Student: The target is a nuclear transport factor 2 family protein from Tenacibaculum, possibly just one domain of it. Its sequence is: MIKIFNLVFLTLFYSNIQSQNTVEEEKIKQTLSTFFNGLHQGDSTLIASVMHPTIKIQTTYTNTEGKSILKTDTKKQLLINIANKRESDTYFEKLHSYTIHVDNNLASVWTPYTFYYNNKKSHCGANTFQLFKTDGTWKIIYIADSRRKNNCTD

The starting design is a 93-residue minibinder: GVTAVEVVFALLHFFYPEFEIGLAEVDGKPRFVFEPPEDLDEEDREELRRLIDELQDIAERLDALDPDDPDAPAVRQELYAAVDEVQELYDSV

Here is the predicted structure of the unmutated complex.
């Protein structure tokens, strides 16, 4: 009786810990889903709703001279672009996978991607997202992507 | 307030970073500034200059119109067509 009770208690405790980690990962995926839905739909209010006010946005690429460039975008520039998407345009960022790490109120997500503009491959690379949880809600505090036009997967 | 010049700049900056197009104030007005990439052949460099000059002109014309001006839709269509030409050049290079 006591040994069976202790085993059941340990399995219930372990299951609860795993449920919390899964819950946080699902919340993080929901934050990213909202970000990409906003991007795809041209809904700048939706995208902004998951961005922390202090967000930093960067892109890396190789320029024509073969130098590595780190470009910094502003939140304003990104939101202007999204808000002015034509209804006839299609934006679609295909994520090939998610790699999620969570520690308390900090998370990182790595997402290899291919971006399609009007159903044609435009560029590809990977995104890195850094997220911060406050008041039960995950907000994006940093985005960077690598960007290239060649060797893109479908 | 967001101007058409700002909209076009945000688009160029986001979708075509390899063209390294900037925005600067020249004679009190925002203007696109850039040097076409050196690895483009001369024909493509000339085409890029022409397209960016065209975008500048169309965006300024749109900014000079009242939002309800009956000519505004046609000027927006010119702007969209010029953006499509930039995309075609980008895909070809």
């Amino acid at each position: 009786m006591i040994k069976i009770f202790n085993l059941v208690f340990l399995t219930l405790f372990y299951s609860n810990i795993q449920s919390q980690n899964t819950v946080e990962e699902e919340k993080i995926k929901q934050t990213l889903s909202t970000f990409f839905n906003g991007l795809h739909q041209g809904d700048s209010t939706l995208i902004a709703s998951v961005m922390h006010p202090t967000i930093k946005i960067q892109t890396t690429y190789t320029n024509t001279e073969g130098k590595s460039i780190l470009k910094t975008d502003t939140k304003k520039q990104l939101l202007i672009n999204i808000a002015n998407k034509r209804e006839s345009d299609t934006y679609f960022e295909k994520l090939h996978s998610y790699t999620i790490h969570v520690d308390n109120n900090l998370a990182s997500v790595w997402t290899p991607y291919t971006f399609y503009y009007n159903n044609k491959k435009s560029h590809c690379g990977a995104n890195t997202f850094q997220l911060f949880k406050t008041d039960g809600t995950w907000k994006i505090i940093y985005i960077a992507d690598s960007r290239r036009k060649n060797n893109c997967t479908d | 307030g967001v101007t058409a010049v700002e909209v076009v700049f945000a688009l160029l900056h986001f979708f075509y970073p390899e063209f390294e197009i900037g925005l600067a104030e020249v004679d009190g007005k925002p203007r696109f500034v850039f040097e076409p990439p050196e690895d483009l052949d001369e024909e493509d460099r000339e085409e890029l200059r022409r397209l960016i000059d065209e975008l500048q002109d169309i965006a300024e014309r749109l900014d000079a119109l009242d939002p309800d001006d009956p000519d505004a839709p046609a000027v927006r269509q010119e702007l969209y067509a010029a953006v499509d030409e930039v995309q075609e050049l980008y895909d070809s290079v």

How does it sit?

Tutor: Binder helix 1 lays A10, F14 and F15 against the target's helix around N81, with F15 also reaching Y91 and F115. In the following loop, P17 and E18 meet the target's strand residues Y61 and R147. From binder helix 3, D84 forms a salt bridge with target R86. All structures and outcomes here are computed, so experiments might show something different.

Student: What does E20K do?

Tutor: It is predicted to impair binding severely. Binder loop residue E20 only grazes target Y61, N63 and I69, yet with lysine no reliable pose emerges. A positive charge may suit this region poorly, since the loop runs past target K71 and R147.

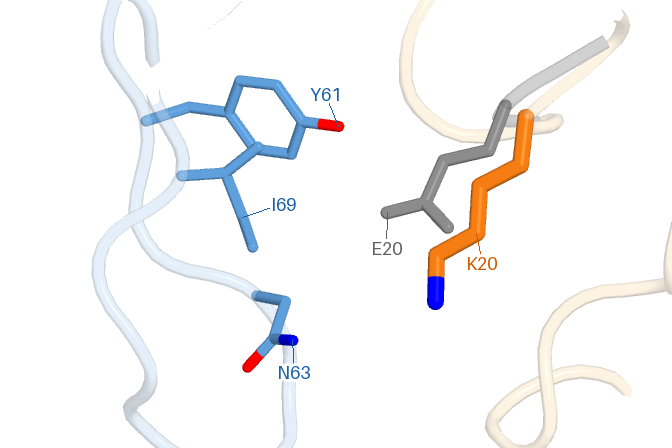
E20K beside target Y61, N63 and I69, with the old side chain gray, the new one orange and target residues blue. Each close-up shows one of several predicted models, with close polar atoms joined by dashes; only those that persist from model to model count as bonds in the text.

Student: And E20H?

Tutor: The modelled interaction again gets much weaker, with no dependable pose. Histidine is mostly neutral, so added positive charge is unlikely to be the whole explanation. Losing the acid may matter in itself.

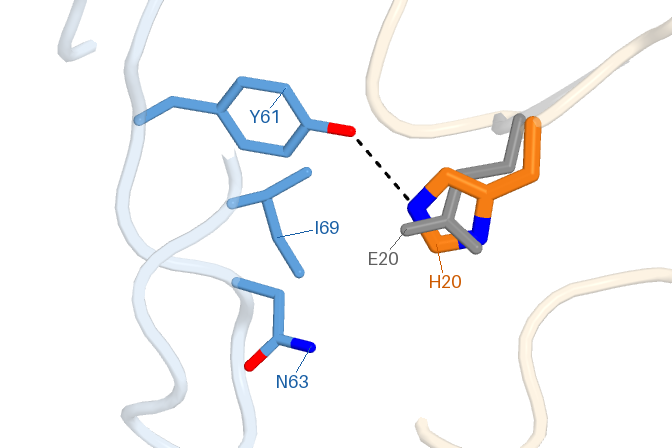
E20H with target Y61, N63 and I69.

Student: What about Y16E, in the same loop?

Tutor: That swap is computed to be strongly unfavorable. Y16 hardly meets target Y117, and the glutamate variant has no trustworthy placement, so contacts explain little. Perhaps the ring supports the binder's own loop.

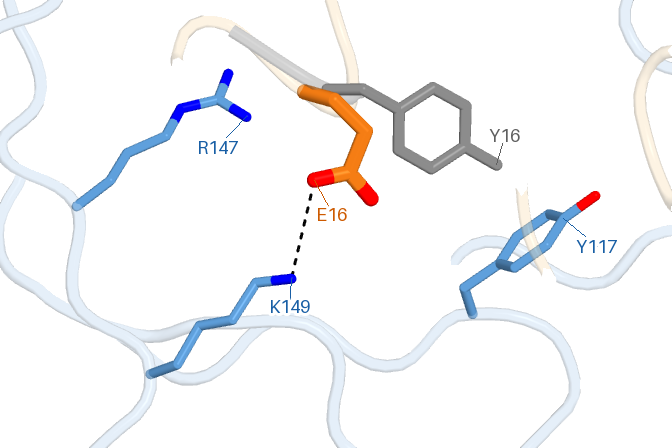
Y16E with target Y117, R147 and K149.

Student: How does E20V fare?

Tutor: It is predicted to impair binding, though less than lysine or histidine, and its pose is also uncertain. All three replacements remove the carboxylate, which suggests it matters more than its faint contacts imply.

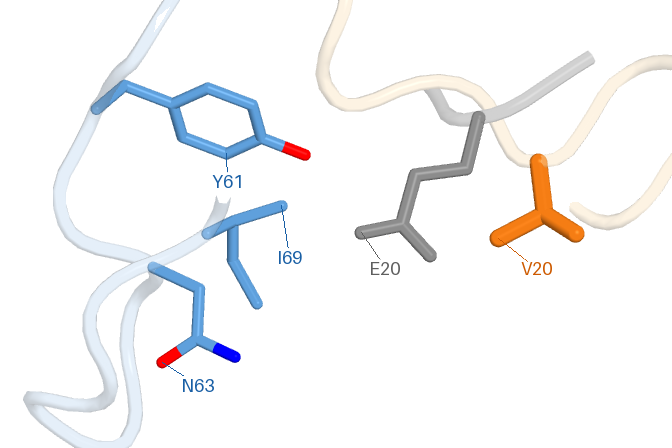
E20V with target Y61, N63 and I69.

Student: What happens with P17D?

Tutor: The modelled interaction gets far weaker. P17 rests against target Y61, K71 and R147, and its backbone hydrogen-bonds to Y61. Aspartate yields no convincing pose despite those basic neighbors. Proline's rigid, nonpolar ring probably both shapes the loop and fits the surface.

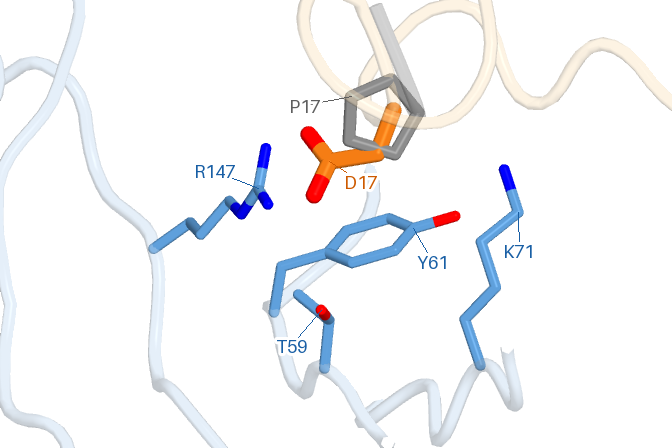
P17D with target T59, Y61, K71 and R147.

Student: And E18R?

Tutor: It is computed to be highly unfavorable. E18 lies against target Y61 and forms a salt bridge with R147, whereas the arginine variant cannot be placed reliably. Repulsion replacing attraction is a plausible cause.

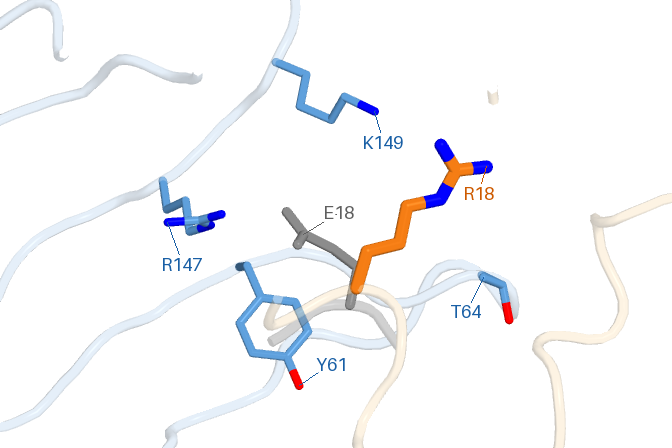
E18R, laid onto the earlier design's pose, with target Y61, T64, R147 and K149.

Student: What about E18K?

Tutor: Lysine is also predicted to impair binding sharply, leaving the pose unresolved. Both bases give up the pairing with R147, consistent with this patch preferring an acid. The starting design remains the incumbent.

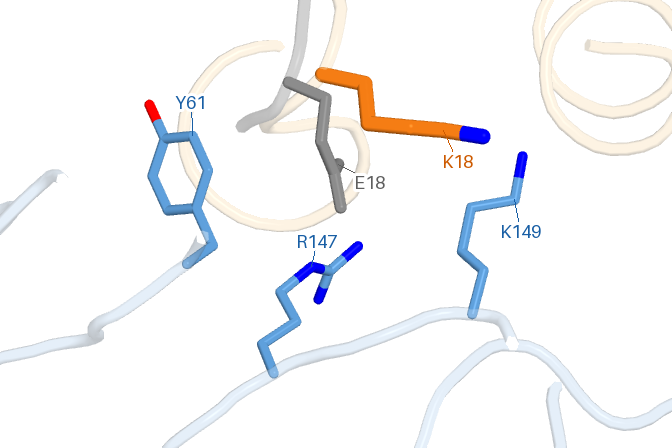
E18K, laid onto the earlier design's pose, with target Y61, R147 and K149.

Student: What does H13N do in helix 1?

Tutor: It is predicted to improve binding. Histidine packs against target K71 and D73, hydrogen-bonding to D73 and, through a backbone contact, to K71. Asparagine hydrogen-bonds to both and to Q77, while binder F15 gains contact with target Y117. A compact amide that donates and accepts hydrogen bonds seems to suit this polar patch. This variant becomes the incumbent.

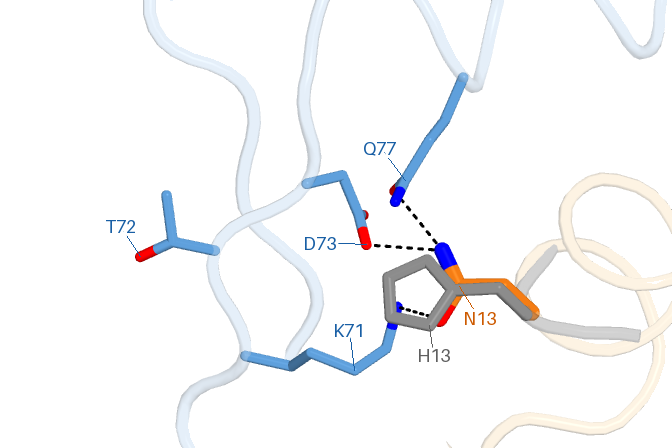
H13N with target K71, T72, D73 and Q77.

Student: And L11Q on top of that?

Tutor: The modelled interaction gets stronger, so Q11 is carried forward. Leucine just brushes target N81, and glutamine brushes N81, R86 and Y117. Binder F9 gains packing on Q77, and binder D91 a salt bridge with K149. However, N13 loses its bond to Q77, and R147 loses its backbone hydrogen bond with F15 and its salt bridge with E18. These mixed changes offer no clear cause, though glutamine may suit the polar surroundings.

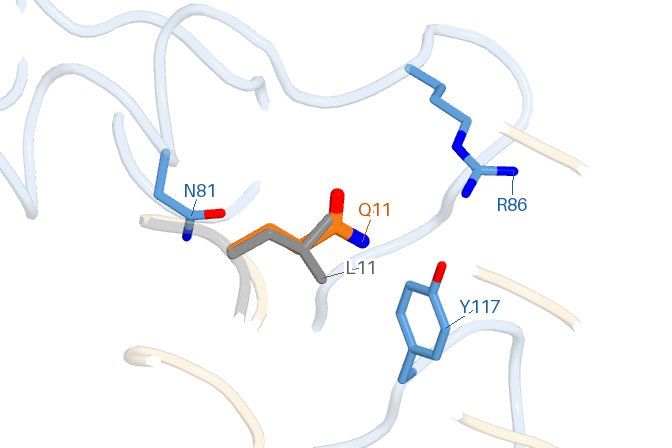
L11Q with target N81, R86 and Y117.

Student: What comes of D39P, in another binder loop?

Tutor: Predicted binding is essentially unchanged. Aspartate packs on target T64, and proline on both T64 and E65. The bonds just lost to Q77 and R147 return, and binder E38 no longer sits near the like-charged E65, but the D91 salt bridge disappears. The changes may offset each other, and the incumbent keeps D39.

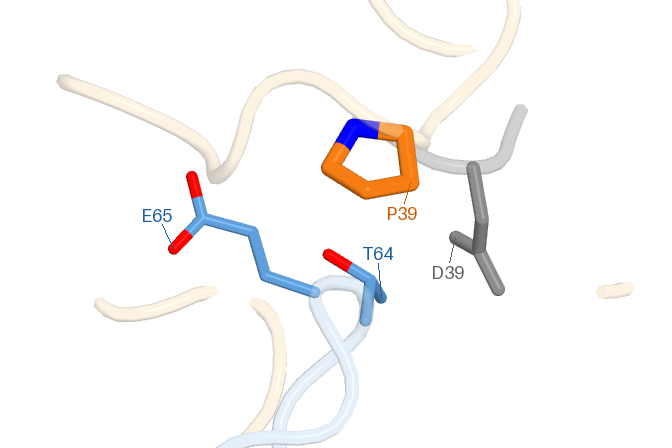
D39P with target T64 and E65.

Student: And nearby P37I?

Tutor: It is computed to be about neutral. Proline skims target T64, while isoleucine makes no lasting contact. Binder V7 gains packing on I80, N13 and F15 regain their hydrogen bonds to Q77 and R147, and the D91 salt bridge goes. Position 37 appears to contribute little, and proline stays.

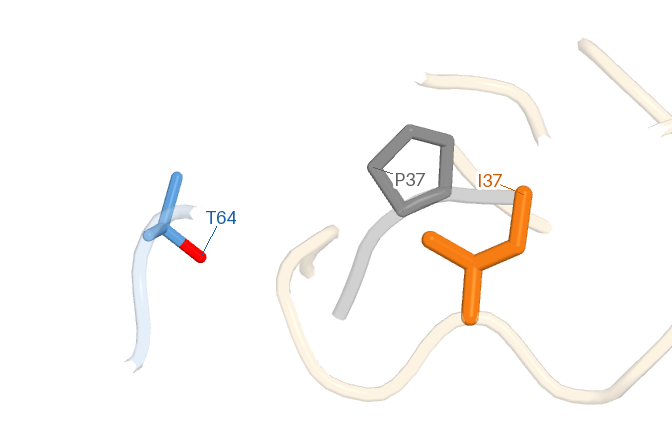
P37I with target T64.

Student: What about L89K in helix 3?

Tutor: This swap is computed to be favorable and joins the incumbent. Neither side chain contacts the target steadily, so the effect is presumably indirect. Binder Q11 now hydrogen-bonds to target Y117, F15 makes a backbone hydrogen bond with K149, and P37 packs on T64, while D91 loses its salt bridge. Why lysine causes this is unclear.

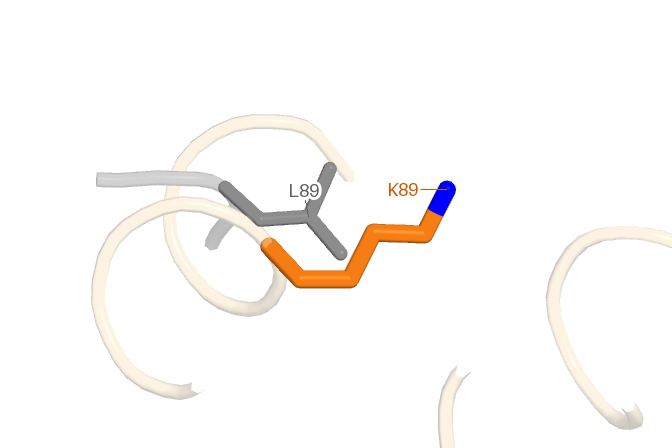
L89K, with no target residue close enough to be drawn.

Student: How does F15L turn out?

Tutor: It is predicted to improve binding and is kept. Phenylalanine packs on target Y91, F115 and Y117, with a backbone hydrogen bond to K149. Leucine retains only the packing on F115 and Y117. But binder F14 now reaches Y91, and Q11 trades its Y117 hydrogen bond for bonds to target D89 and Y91. Binder Y80 loses a backbone hydrogen bond with R86. The smaller hydrophobic side chain may give its neighbors room to settle against the target.

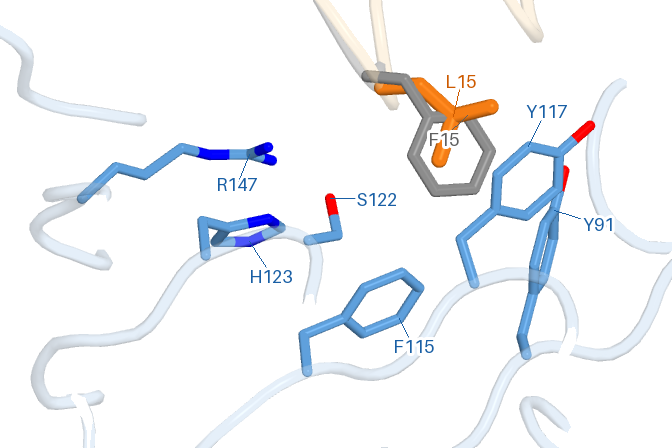
F15L with target Y91, F115, Y117, S122, H123 and R147.

Student: And D41A?

Tutor: The modelled interaction gets weaker, so D41 stays. Neither residue at this loop position holds a target contact, leaving the result unexplained. Aspartate might help stabilize the binder's own structure.

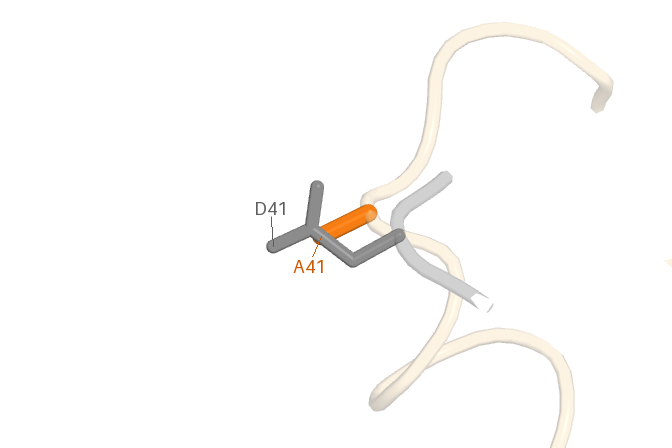
D41A, with no target residue close enough to be drawn.

Student: What does I21L do?

Tutor: It leaves predicted binding about the same. One similar hydrophobic residue replaces another in the loop, and neither engages the target steadily. The incumbent keeps I21.

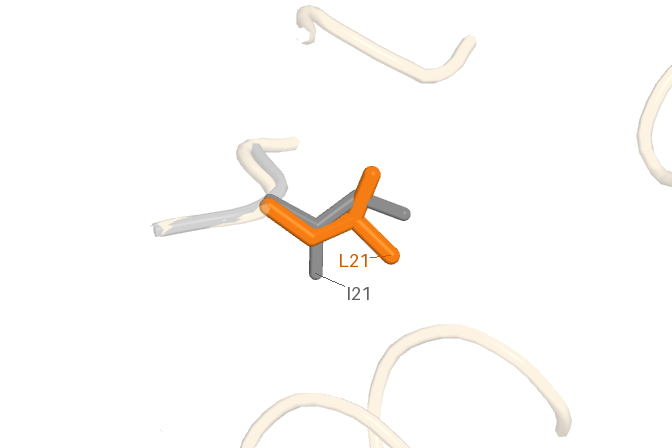
I21L, with no target residue close enough to be drawn.

Student: Which design comes out best overall?

Tutor: The one combining H13N, L11Q, L89K and F15L. Its predicted binding is far better than the start's, and its interface is modelled with confidence. Its sequence is: GVTAVEVVFAQLNFLYPEFEIGLAEVDGKPRFVFEPPEDLDEEDREELRRLIDELQDIAERLDALDPDDPDAPAVRQELYAAVDEVQEKYDSV

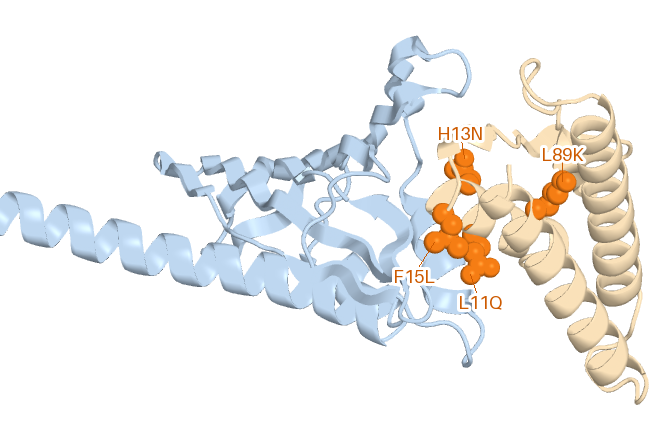
The whole final complex, with the target pale blue, the binder pale orange and side chains that differ from the start as orange spheres.

Student: So what does this target want from a binder?

Tutor: The predictions favor a helix with a hydrophobic center and polar flanks. Binder F14 and L15 cover the target's aromatic patch of Y91, F115 and Y117, with leucine preferred over phenylalanine at 15. Amides suit either side: Q11 bonds to target D89 and Y91, and N13 to K71 and D73.

In the following loop, they favor keeping Y16, P17 against target Y61 and R147, and both glutamates. In the final model, E18 pairs with target K149 and E20 hydrogen-bonds to Y61. Helix 3 adds Y80 and D84 against target R86, and Q87 against Y117, though these positions are untested. Away from the interface, K89 and D41 are preferred, while 21, 37 and 39 tolerate the swaps tried.

The predictions argue against bases at 18, giving up the acid at 20, and putting acids in place of Y16 or P17.